An exposed isoleucine projected from a helix of the target, a bacterial XRE family transcriptional regulator, into the middle of an otherwise largely polar site. A 90-residue helical minibinder was modelled against this surface. All structures, and all verdicts on whether binding rose, fell or held steady, came from computation rather than measurement.

Target sequence: MNVNRKRPPYNEFKAWMITHSVTRNELKKLLGLTDSTLSHRLNGTGADFSLDEIRLMIGEYGNDIANFFYNLG

Starting binder: SNIDDIFDEVLDEMAKAVKDLRKRGKGSDAAIAIELAKIIAKKVVKELSLEAAIDVVFSMFAYIFSEKTLKKQKGKIKNAVKDVEKEVNQ

Binder helix 1 lay across that isoleucine, target I18, and the adjoining loop, while helix 3 reached target N11, E12 and A15. Each trial made replacements in the best binder so far, called the reference, which was initially the starting design.

Trial 1 combined D8A, V18I and Y63F, and the modelled interface deteriorated sharply. Binder residue 8 gave up glancing contacts with target K14 and S39, and residue 18 still rested on target I18. Without its hydroxyl, residue 63 kept target N11 but lost E12. These modest changes did not clearly explain so large a decline.

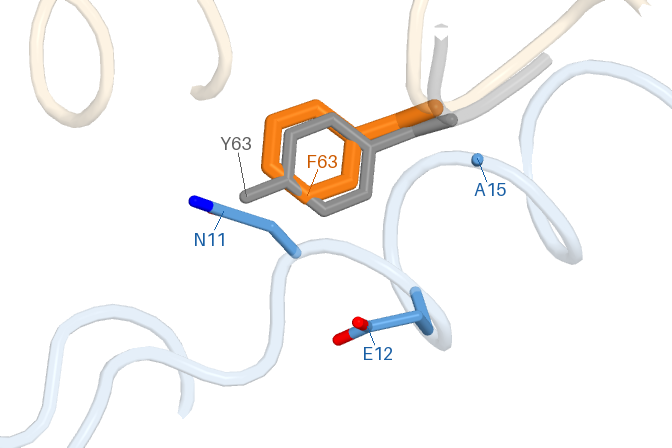
Y63F beside target N11, E12 and A15, with the old side chain gray, the new one orange and target residues blue. Here and below, any dashes link polar atoms that lie close in one sampled model; a bond that most other predictions lack is treated as absent in the text.

In trial 2, D4E, L11V and Y63Q were expected to hurt badly, and no reliable binding arrangement emerged. Binder D4 had formed a salt bridge with target R5 and a hydrogen bond to N11, while binder L11 had lain against target K14, M17, I18 and R24. Valine may have been too short for that hydrophobic patch, although its effect was not isolated.

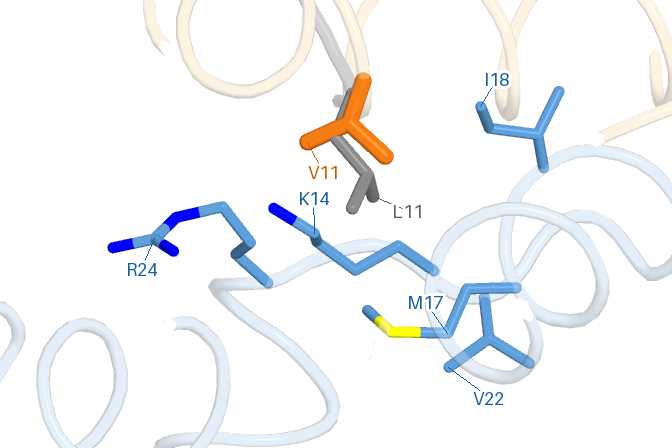
L11V with target K14, M17, I18, V22 and R24.

With F7M, A15L and L36F in trial 3, the modelled interface deteriorated greatly and the binder docked differently. Binder residue 7 left target N11, K14, A15 and I18 for T19, and residue 15 moved from target S21 to E12. On helix 2, the new F36 pressed against target A15 and I18. Added bulk at binder positions 15 and 36 may have prevented the original fit.

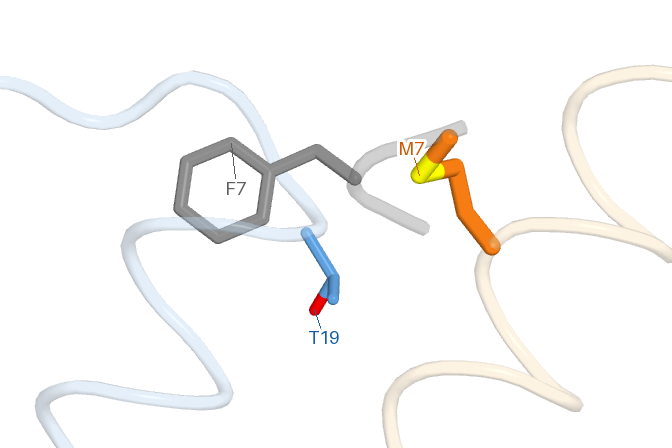
F7M near target T19, with the old binder overlaid on the new pose.

Trial 4 paired V18A with R22G, which were expected to hurt substantially. The smaller binder A18 only grazed target I18, and glycine could not supply the hydrogen bond from binder R22 to the target T19 backbone. The backbone hydrogen bond between binder K19 and target S21 also disappeared, suggesting that this end of helix 1 had loosened.

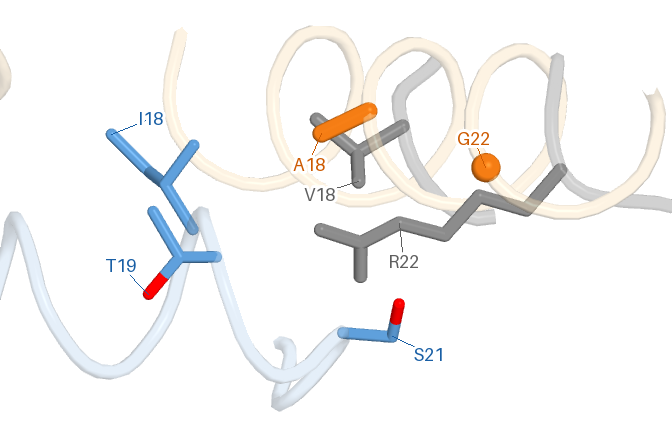
V18A and R22G with target I18, T19 and S21.

M14A, F61L and Q90N left the modelled interface about as good as before in trial 5, and were not retained. Binder residue 14 still touched target I18, which binder L36 and I64 now also packed against, while residues 61 and 90 made no lasting target contact. The long methionine therefore appeared dispensable.

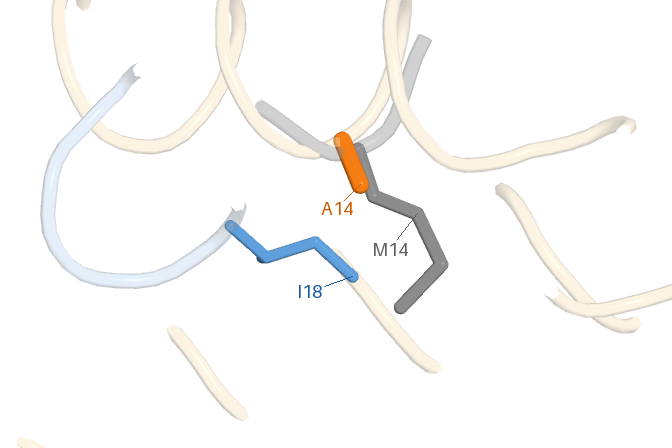
M14A beside target I18.

In trial 6, F7M and D12N were expected to hurt. Binder M7 kept target N11, K14 and A15 but lost I18, perhaps because a flexible chain covered the helix less fully than an aromatic ring. Binder N12 preserved the hydrogen bond to the target R24 backbone but lost contact with T23. Either loss could have contributed.

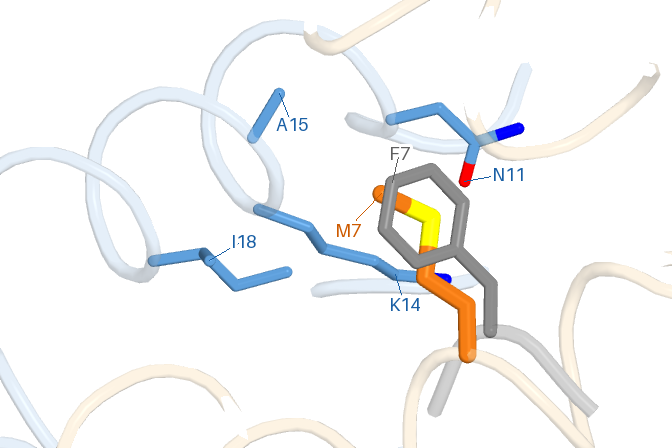
F7M with target N11, K14, A15 and I18.

Trial 7 introduced D8W, L11V and M14W, and the modelled interface deteriorated so far that no dependable pose remained. Binder D8 had only brushed a polar patch, and M14 had rested on target I18. Two tryptophans plausibly crowded these spaces, while valine again shortened the well-packed residue 11.

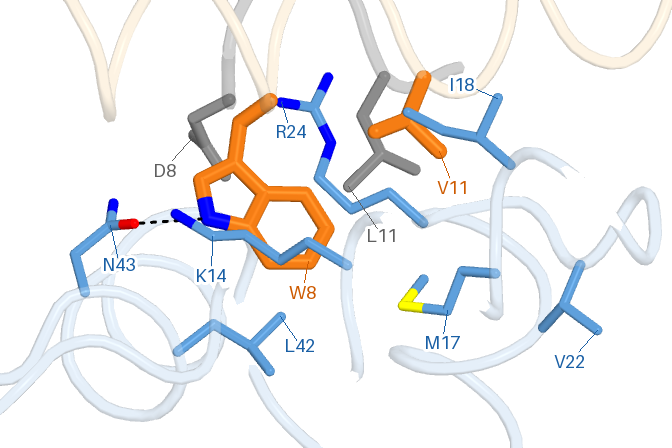
D8W and L11V with target K14, M17, I18, V22, R24, L42 and N43.

Under D8S, L11M and Y63F in trial 8, the modelled interface deteriorated. Binder S8 gained hydrogen bonds to target K14 and N43, and F63 kept both target N11 and E12. Binder M11, however, no longer packed against target I18. The new polar contacts may not have compensated for losing that hydrophobic one.

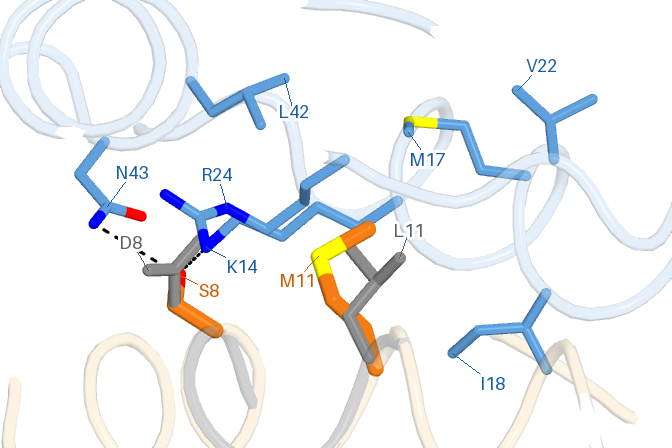
L11M and D8S with target K14, M17, I18, V22, R24, L42 and N43.

Trial 9, with M14A, K16E and Y63E, was expected to make little difference, and the reference stood. Binder A14 still touched target I18, E16 touched T23 and E63 touched N11. The two glutamates sat near the like charges of target E26 and E12, respectively, without an evident net penalty. An aromatic ring at binder position 63 thus seemed unnecessary in this combination.

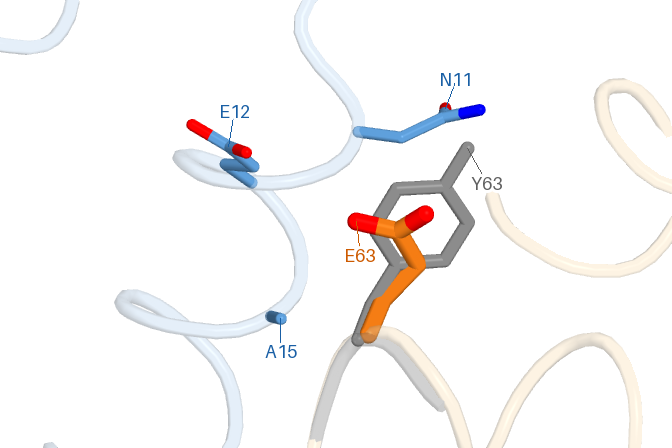
Y63E with target N11, E12 and A15.

A15G and R22K followed in trial 10, and the modelled interface deteriorated steeply. Binder G15 kept the backbone hydrogen bond to target S21 but no longer packed against it, while K22 still bonded to the target T19 backbone. Losing one methyl contact hardly explained the size of the decline, though glycine may also have weakened the helix.

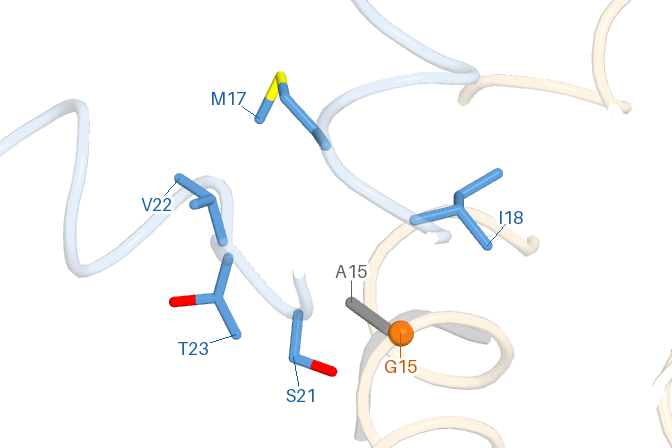
A15G with target M17, I18, S21, V22 and T23.

In trial 11, S1T, L11N and A15M were expected to hurt severely, leaving no credible complex. Binder S1 had merely skimmed target R5, making the other replacements likelier causes. Asparagine put a polar amide where leucine had met target M17 and I18, and methionine added bulk where alanine had fitted against target S21.

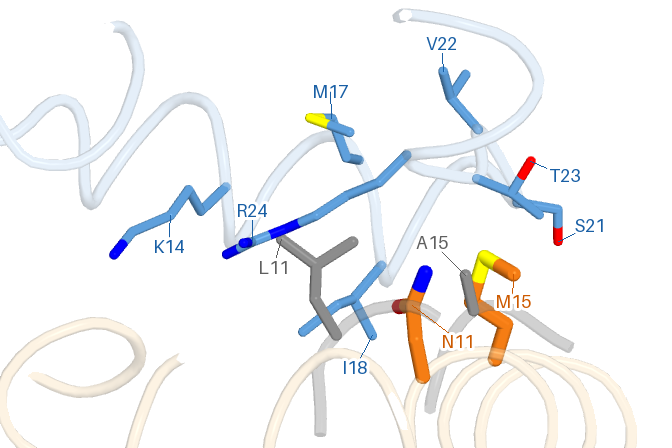
A15M and L11N with target K14, M17, I18, S21, V22, T23 and R24.

Trial 12 joined M14R with I64M; the modelled interface deteriorated drastically, and the binder's placement became uncertain. The original side chains had packed against target I18 and A15, respectively. A long, charged arginine was probably ill suited to the space beside target I18, although the change on helix 3 may have shared responsibility.

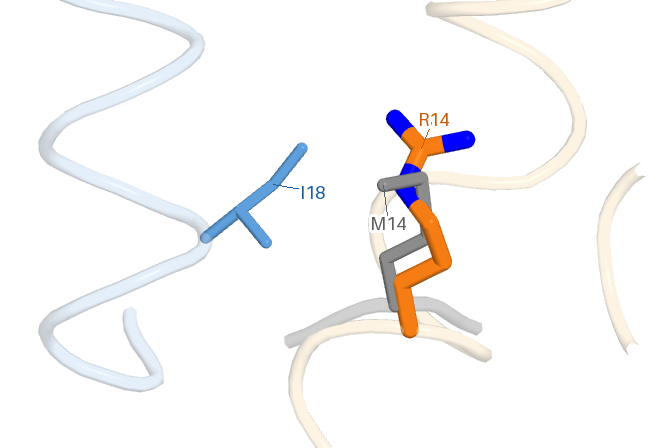
M14R beside target I18.

With L11I and M14S in trial 13, the modelled interface improved, and this design became the reference. Binder I11 kept the leucine's contacts with target K14, M17, I18 and R24, and S14 still touched target I18. Binder D4 gained a backbone hydrogen bond with target K14. A reshaped hydrophobe and a smaller neighbour may have seated the helix better, but neither was tested alone.

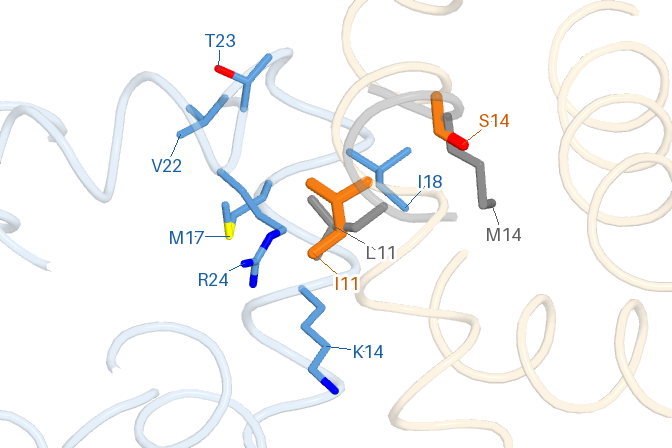
L11I and M14S with target K14, M17, I18, V22, T23 and R24.

In trial 14, I11V, D12Q and R22L were expected to hurt greatly, and no trustworthy pose was found. Valine trimmed the side chain lying against target M17 and I18. Glutamine displaced binder D12, which in this reference bonded to the backbone of target R24 and N25, and leucine could not reproduce the side-chain hydrogen bond to target T19.

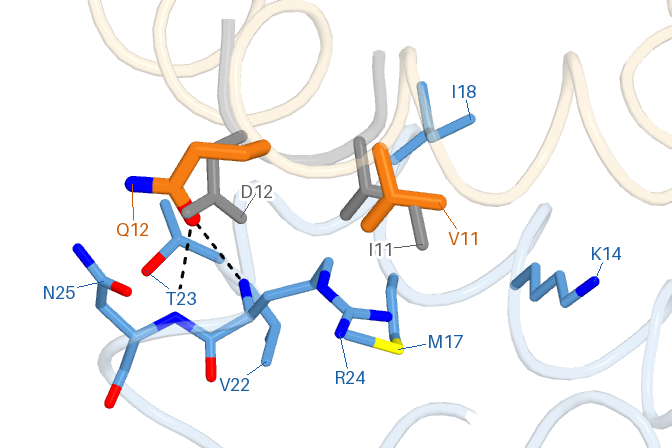
I11V and D12Q with target K14, M17, I18, V22, T23, R24 and N25.

Trial 15 made D12Q, L36I and I64V, and the modelled interface deteriorated markedly. Binder Q12 kept its hydrogen bonds to the target backbone but packed against N25 instead of T23 and R24. Binder residues 36 and 64 retained their partners. Further along helix 1, D4 lost target P9 and its hydrogen bonds with N11 and K14, touching N43 instead. Together with new contacts from binder A15 to target V22 and T23, this suggested that the helix had shifted.

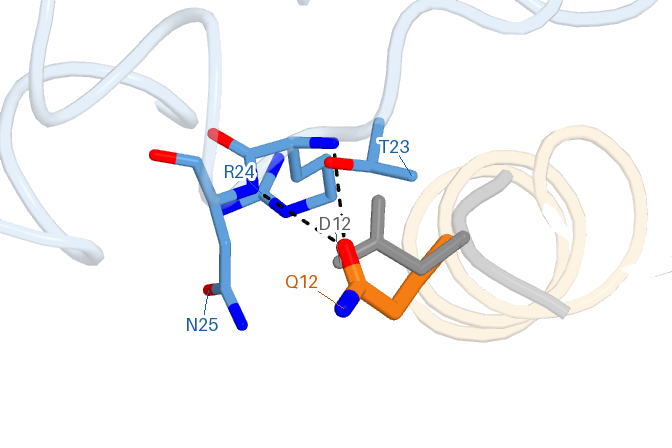
D12Q with target T23, R24 and N25.

D4N, D29P and M60I, combined in trial 16, were expected to help and were carried into a new reference. Binder N4 lost the salt bridge to target R5 but kept its packing against P9 and its hydrogen bonds with N11 and K14, which a neutral amide could also support. Binder residues 29 and 60, on helices 2 and 3, had no persistent target contact. The contacts did not explain the gain, which may have arisen within the binder's fold.

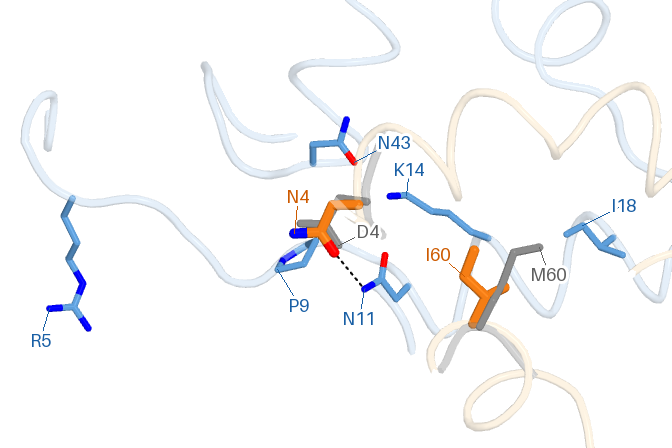
D4N and M60I with target R5, P9, N11, K14, I18 and N43.

In trial 17, D20S, A52E and Q73V left the modelled interface essentially unchanged and were not adopted. These binder positions, on helices 1, 3 and 4, made no stable target contact before or after replacement, consistent with the neutral result.

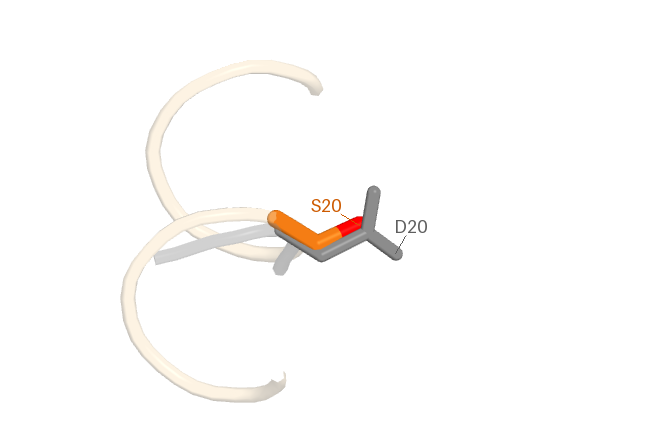
D20S, with no target residue close enough to be drawn.

The best design was that of trial 16, carrying D4N, L11I, M14S, D29P and M60I. Its modelled interface was confidently placed and greatly improved over the start.

Final binder: SNINDIFDEVIDESAKAVKDLRKRGKGSPAAIAIELAKIIAKKVVKELSLEAAIDVVFSIFAYIFSEKTLKKQKGKIKNAVKDVEKEVNQ

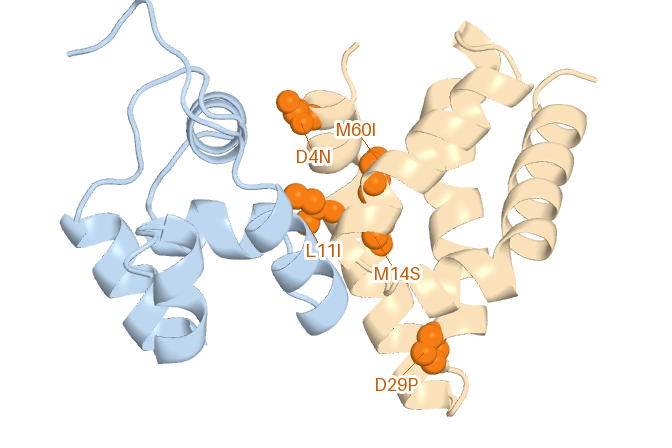
The final complex, with the target pale blue, the binder pale orange and side chains that differ from the start as orange spheres.

Because replacements always came in groups, the preferences at individual positions remained inferences. The predictions favored a binder helix that surrounded target I18 with phenylalanine at position 7, isoleucine or leucine at 11, a small residue at 14 and valine at 18. Alanine at binder position 15 suited the close approach to target S21, and isoleucine at 64 covered target A15.

Around this core, the predictions favored polar side chains. Binder N4 bonded to target N11, D8 paired with target R24 and bonded to S39, and D12 and R22 engaged the target backbone at R24 and N25 and at T19, respectively. The salt bridge to target R5 appeared dispensable, and binder positions 16 and 63 tolerated glutamate in the combination tried. The models argued against valine, asparagine or methionine at binder position 11, tryptophan or arginine at 14, and glycine or bulky residues at 15, and every design that replaced binder F7, D12, V18 or R22 was predicted to bind less well.